# Reshaping a minibinder against a CesT family chaperone

Our target was a CesT family type III secretion system chaperone from Paraburkholderia strydomiana. Its binding site was largely helical, with aliphatic and aromatic side chains bordered by charged residues and loops.

The target sequence: MDIDYYRPLIEALCATVGLPDADHMLDKRLIKVEGFDIRLDHFNDDTGLHIVFELGAVAPERMLDMYRLMLEANVLVYAQDKAQLGVDRGTGNSVLLVRAELPELTGETLADLLAHYAKHGRYWQQNIFRATDGQYQAVVSDASVWIRA

The starting binder, 81 residues long: GFEEMFEEFLKDIEEAFRNGGNPADISYIASQAFFLIRGAKKQATPEMLEKLKAVKKKYEGDEKNKKLKDILDLVIEAFEQ

Every structure and effect here came from computer prediction, with no experimental confirmation.

At the outset, the binder's second helix lay across target Leu69, Leu76, Val77, His120, Tyr123 and Trp124. Each mutant was built on the best design so far, which we will call the parent sequence, and compared with it. All substitutions were in the binder.

## F35Y

We begin with F35Y. Phe35, on the second helix, nestled among target Leu69, Tyr123, Trp124, Ile128 and Val139.

This mutant was expected to bind far more weakly than the parent sequence, and was dropped. It yielded no reliable bound structure. Tyrosine adds only a hydroxyl, but these greasy surroundings may have offered it neither room nor a partner.

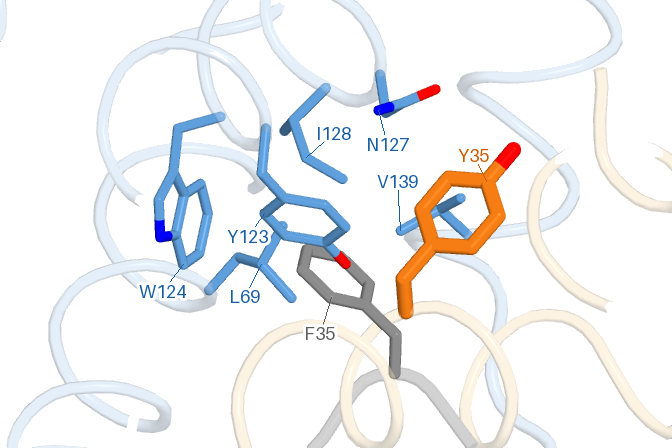
F35Y near target Leu69, Tyr123, Trp124 and Ile128, with the old side chain gray, the new one orange and target residues blue. Each close-up shows one of several predicted models, with close polar atoms joined by dashes; the description keeps to bonds found in a majority of the models.

## G39R + L74Q

Next came G39R + L74Q. Gly39, on the second helix, made a backbone hydrogen bond to target Asp142, while Leu74, on the fourth, grazed target Leu76.

The pair made a better predicted binder and became the parent sequence. Arg39 lay against target Val139, and Gln74 met target Ile147 and hydrogen-bonded to the backbone of Arg148. The binder shifted, bringing its Met5 to target Asn127 but losing its Asp12 salt bridge to target Lys119 and its serine hydrogen bonds to target His120. Glutamine's amide suits exposed backbone, though either substitution could have driven the gain.

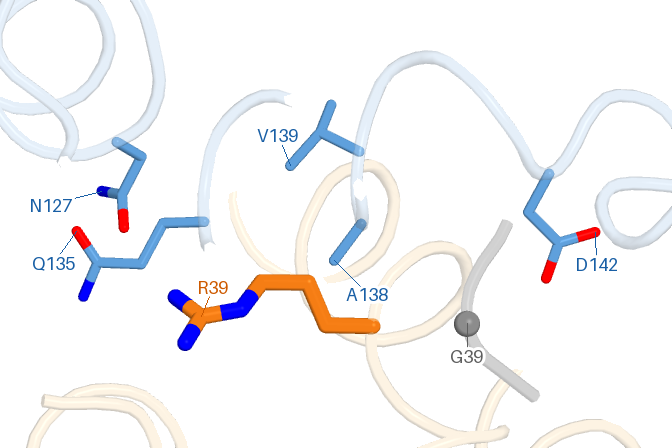
G39R with target Asn127, Val139 and Asp142.

## R39Y + Q74Y

R39Y + Q74Y revisited both positions, replacing the arginine beside target Val139 and the glutamine at target Ile147 and Arg148.

Against the parent sequence, the computed effect on binding was negative. Tyr39 touched target Ala138 and Val139 and hydrogen-bonded to the backbone of Asn127, but Tyr74 found no lasting partner. Losing the glutamine's hold may have outweighed those additions.

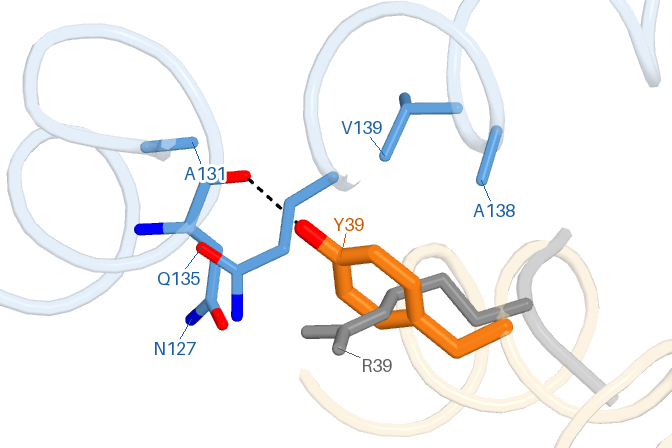
R39Y with target Asn127, Ala138 and Val139.

## S31L

Now consider S31L, midway along the second helix. Ser31 by then only brushed target Val77, Tyr78 and Tyr123.

The mutant was expected to bind more strongly and was carried forward. Leu31 settled against target His120, Tyr123 and Trp124, and binder Gln74 hydrogen-bonded to the backbone of target Ile147. Leucine probably filled a space between the rings that serine had left open.

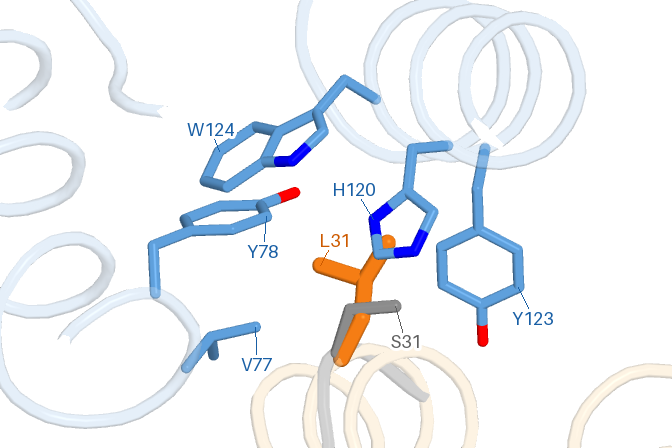
S31L with target His120, Tyr123 and Trp124.

## Y28L + R38S + Q74R

This mutant combined Y28L + R38S + Q74R. On the second helix, Tyr28 rested on target Lys119, His120 and Tyr123, while Arg38 touched target Leu69 and Val139 and formed a salt bridge with Glu72. Gln74 held target Ile147.

It was a worse predicted binder than the parent sequence. Leu28 kept the tyrosine's partners and added target His116, but Ser38 retained only target Val139, and Arg74 merely skimmed target Trp146. Binder Asp70 also lost a salt bridge to target Arg148. The missing polar links offered a plausible explanation.

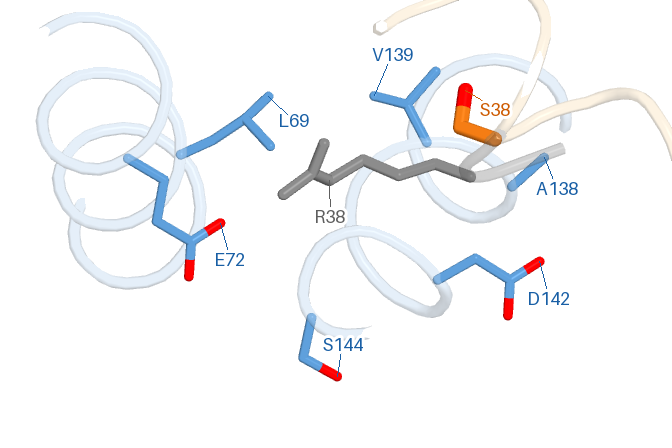
R38S with target Leu69, Glu72 and Val139.

## M5K + L31S + Q74L

In M5K + L31S + Q74L, the outgoing residues were first-helix Met5 at target Asn127, Leu31 among the target's rings, and Gln74 at target Ile147.

The computed outcome was a large loss of binding relative to the parent sequence. Lys5 reached target Tyr123 and Gln126, but Ser31 made only glancing contact and Leu74 none that persisted. Undoing the helpful leucine at 31 likely contributed, perhaps alongside the lost backbone hydrogen bond at 74.

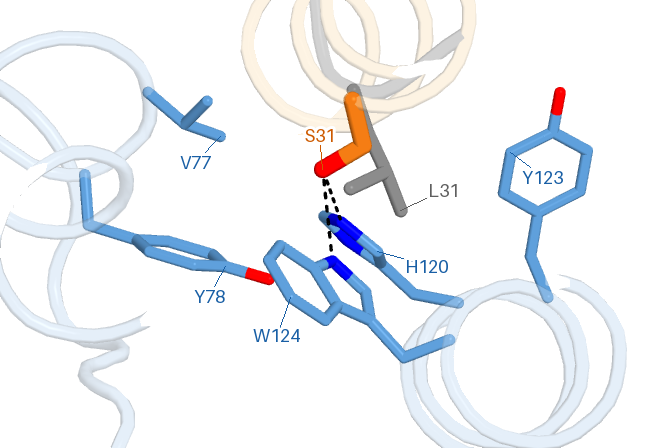
L31S with target His120, Tyr123 and Trp124.

## L31K + F34A

L31K + F34A altered neighboring turns of the second helix. Leu31 faced target His120, Tyr123 and Trp124, and Phe34 covered target Leu69, Glu72, Ala73, Leu76 and Val77.

Binding was expected to be much weaker than for the parent sequence, and no dependable arrangement of the complex emerged. Burying a charge and removing a large ring could each have disrupted the hydrophobic center.

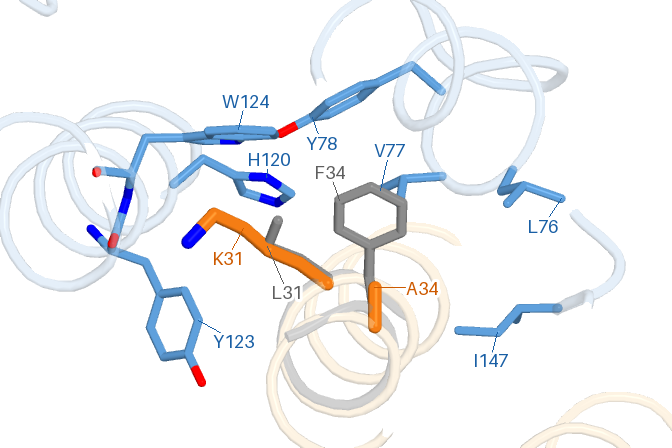
L31K + F34A laid onto the earlier design's pose, with target Leu76, Val77, Tyr123 and Trp124.

## I37L

With I37L, we move to a second-helix residue that leaned on Val145 and Ile147 in the target's terminal loop.

The mutant was a poorer predicted binder than the parent sequence. Leu37 exchanged both partners for target Trp146. The two side chains are isomers, so the position of the branch seemed to matter.

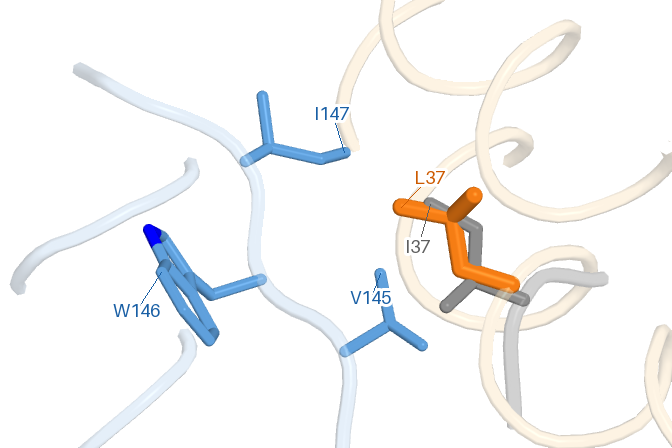
I37L with target Val145, Trp146 and Ile147.

## R38K

R38K swapped one positive side chain for another. Arg38 paired with target Glu72 and touched Leu69 and Val139.

Computed binding was about level with the parent sequence, which stayed in place. Lys38 preserved the salt bridge and the contact with target Val139, though not Leu69. The charge apparently mattered more than the group carrying it.

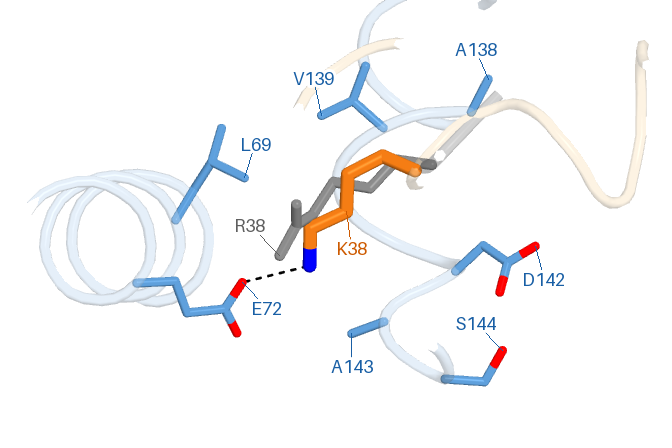
R38K with target Leu69, Glu72 and Val139.

## Y28R + F34L + Q74V

Then came Y28R + F34L + Q74V. Tyr28 lay along target Lys119, His120 and Tyr123, Phe34 spanned the target patch from Leu69 to Val77, and Gln74 bonded to the target's Ile147 backbone.

This combination was expected to bind far more weakly than the parent sequence. Arg28 put a positive charge beside target Lys119, Leu34 reached only target Leu69 and Trp146, and Val74 touched target Val145 and Ile147 without a hydrogen bond. Repulsion, reduced coverage and the missing bond may all have contributed.

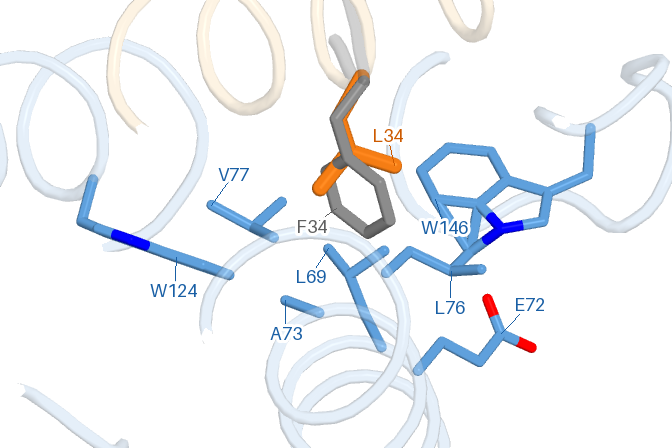
F34L with target Leu69, Leu76, Val77 and Trp146.

## L31I + Q32I

L31I + Q32I changed adjacent second-helix residues. Both touched target Tyr123, and Leu31 also met target His120 and Trp124.

The result was a worse predicted binder than the parent sequence. The isoleucines kept those partners, and Ile31 added target Val77, so their contacts alone did not explain it. However, binder Tyr28 lost target His120 and binder Phe35 lost target Ile128, suggesting that branching close to the backbone disturbed the helix's fit.

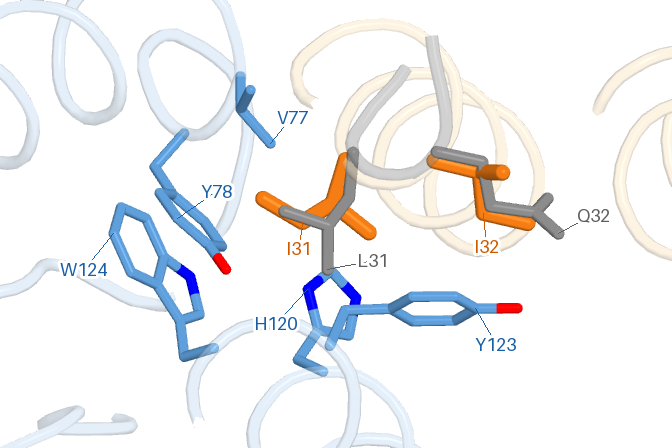
L31I + Q32I with target Val77, His120, Tyr123 and Trp124.

## F35M

F35M returned to the phenylalanine, now surrounded by target Tyr123, Trp124, Asn127, Ile128 and Val139.

Compared with the parent sequence, computed binding fell. Met35 kept target Tyr123, Trp124 and Ile128 but lost the others. Taken with the tyrosine result, this suggested a pocket suited to a broad, wholly nonpolar ring.

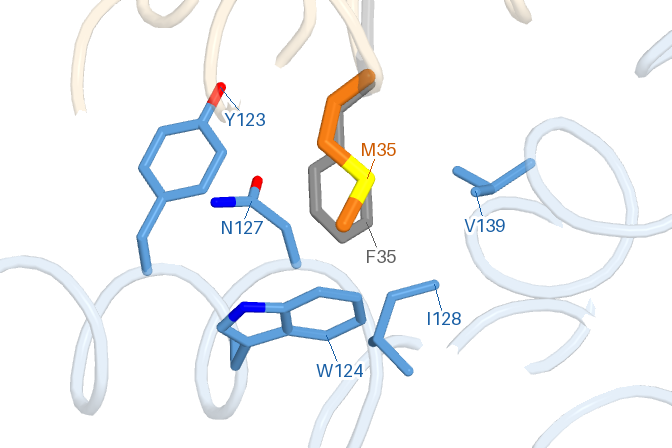
F35M with target Tyr123, Trp124, Asn127, Ile128 and Val139.

## L31F + F34L + A78I

L31F + F34L + A78I involved Leu31 at the target's rings, Phe34 over target Leu69, Leu76 and Val77, and fourth-helix Ala78, just within reach of target Val145.

Much weaker binding than the parent sequence was expected, and the mutant had no trustworthy placement on the target. Phenylalanine may have crowded position 31 while leucine underfilled 34, but the three effects could not be separated.

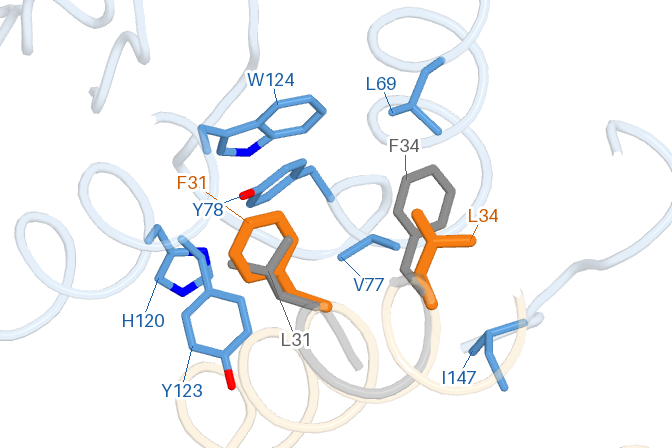
L31F + F34L with target Leu69, Val77, Tyr123 and Trp124.

## M5P + A24Q + S27V

Next was M5P + A24Q + S27V. Met5 touched target Asn127. Early in the second helix, Ala24 met target His116 and Ser27 hydrogen-bonded to target Asp81.

This was a better predicted binder, and it became the parent sequence. Pro5 only skimmed target Tyr123 and Asn127, Gln24 stayed with target His116, and Val27 fitted against target Val77, Tyr78, Asp81 and His120. Valine's broader packing may have repaid the lost hydrogen bond, although it was never tried alone.

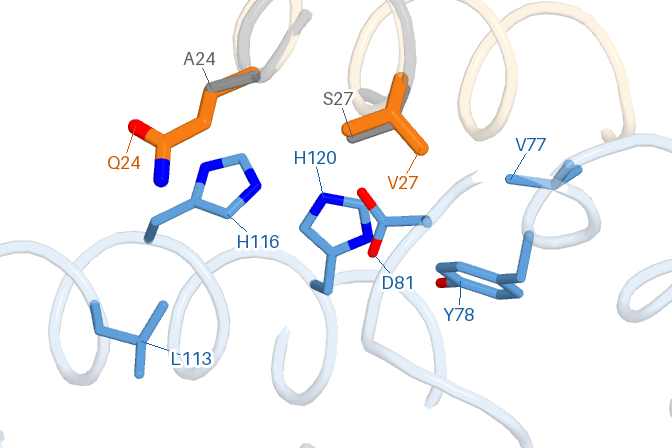
S27V and A24Q with target Val77, Tyr78, Asp81, His116 and His120.

## F34M + D70E

In F34M + D70E, Phe34 had been covering target Leu69, Glu72, Ala73, Leu76 and Val77, and fourth-helix Asp70 lightly touching target Arg148.

The computed outcome was weaker binding than the parent sequence. Met34 met only target Ala73 and Trp124, and Glu70 had no consistent partner. Since Asp70 had made little contact, losing the ring seemed the likelier cause.

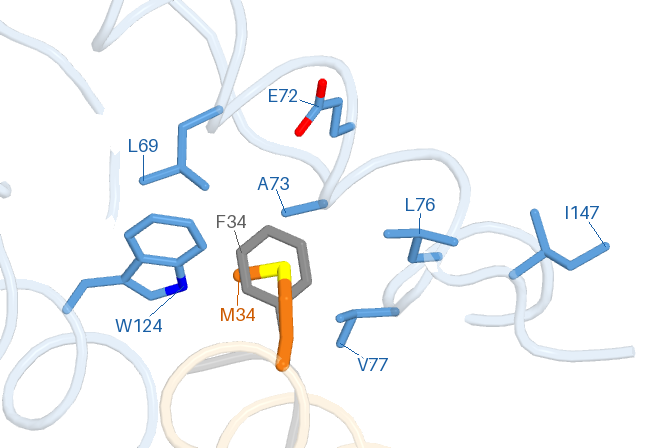
F34M with target Leu69, Ala73, Leu76, Val77 and Trp124.

## F34M + I37L + Q74Y

F34M + I37L + Q74Y replaced that same ring, the isoleucine against target Val145 and Ile147, and the glutamine now bonded to the backbone of target Arg148.

The mutant was expected to bind far more weakly than the parent sequence. All three new side chains touched target Trp146, and none held Ile147. Met34 also met target Leu69, Ala73 and Trp124, but missed Leu76 and Val77. The tryptophan was apparently a poor substitute for the lost partners.

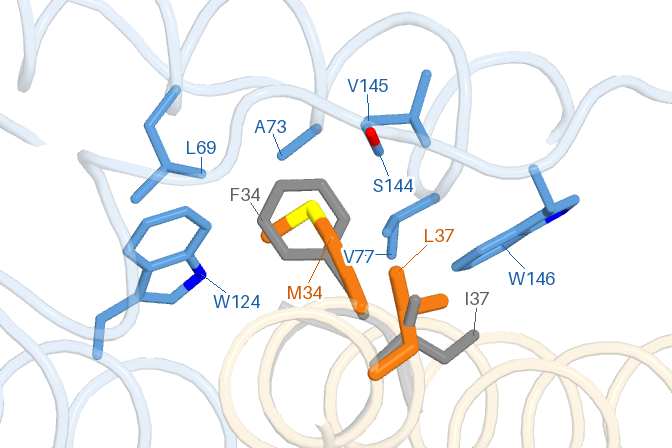
F34M + I37L with target Leu69, Ala73, Val145 and Trp146.

## P5F

P5F put a ring on the first helix, where Pro5 had only slight contact with target Tyr123 and Asn127.

It was a worse predicted binder than the parent sequence. Phe5 lay against target Tyr123, Gln126 and Asn127, and binder Arg39 gained a hydrogen bond to that asparagine. These added contacts did not account for the decline.

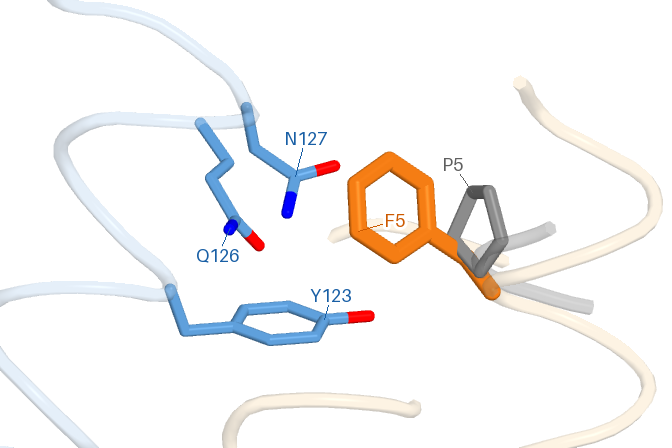
P5F with target Tyr123, Gln126 and Asn127.

## The resulting design

The best design carried M5P + A24Q + S27V + S31L + G39R + L74Q. It had a confidently modelled interface and was predicted to bind far better than the start.

Its sequence: GFEEPFEEFLKDIEEAFRNGGNPQDIVYIALQAFFLIRRAKKQATPEMLEKLKAVKKKYEGDEKNKKLKDILDQVIEAFEQ

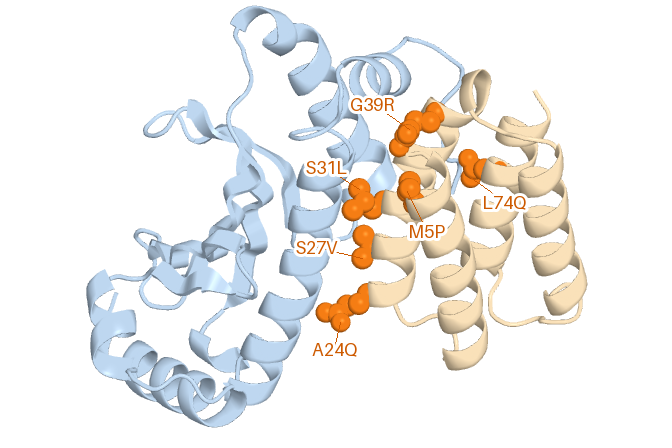
The whole final complex, with the target pale blue, the binder pale orange and side chains that differ from the start as orange spheres.

## What this target wants

The predictions favored a closely fitted hydrophobic face on the binder's second helix. Single substitutions supported leucine at 31 against target His120, Tyr123 and Trp124, phenylalanine at 35 beside target Ile128 and Val139, and isoleucine at 37 against target Val145 and Ile147. At 38, arginine and lysine served about equally opposite target Glu72.

Combined substitutions gave less direct support for phenylalanine at 34 over target Leu76 and Val77, valine at 27, tyrosine at 28, arginine at 39, and glutamine at 74 to bond with the backbone of the target's tail.

The predictions disfavored tyrosine or methionine at 35, serine at 31, leucine at 37 and phenylalanine at 5. More tentatively, they argued against shrinking residue 34, burying charge at 31, or placing a positive side chain beside target Lys119.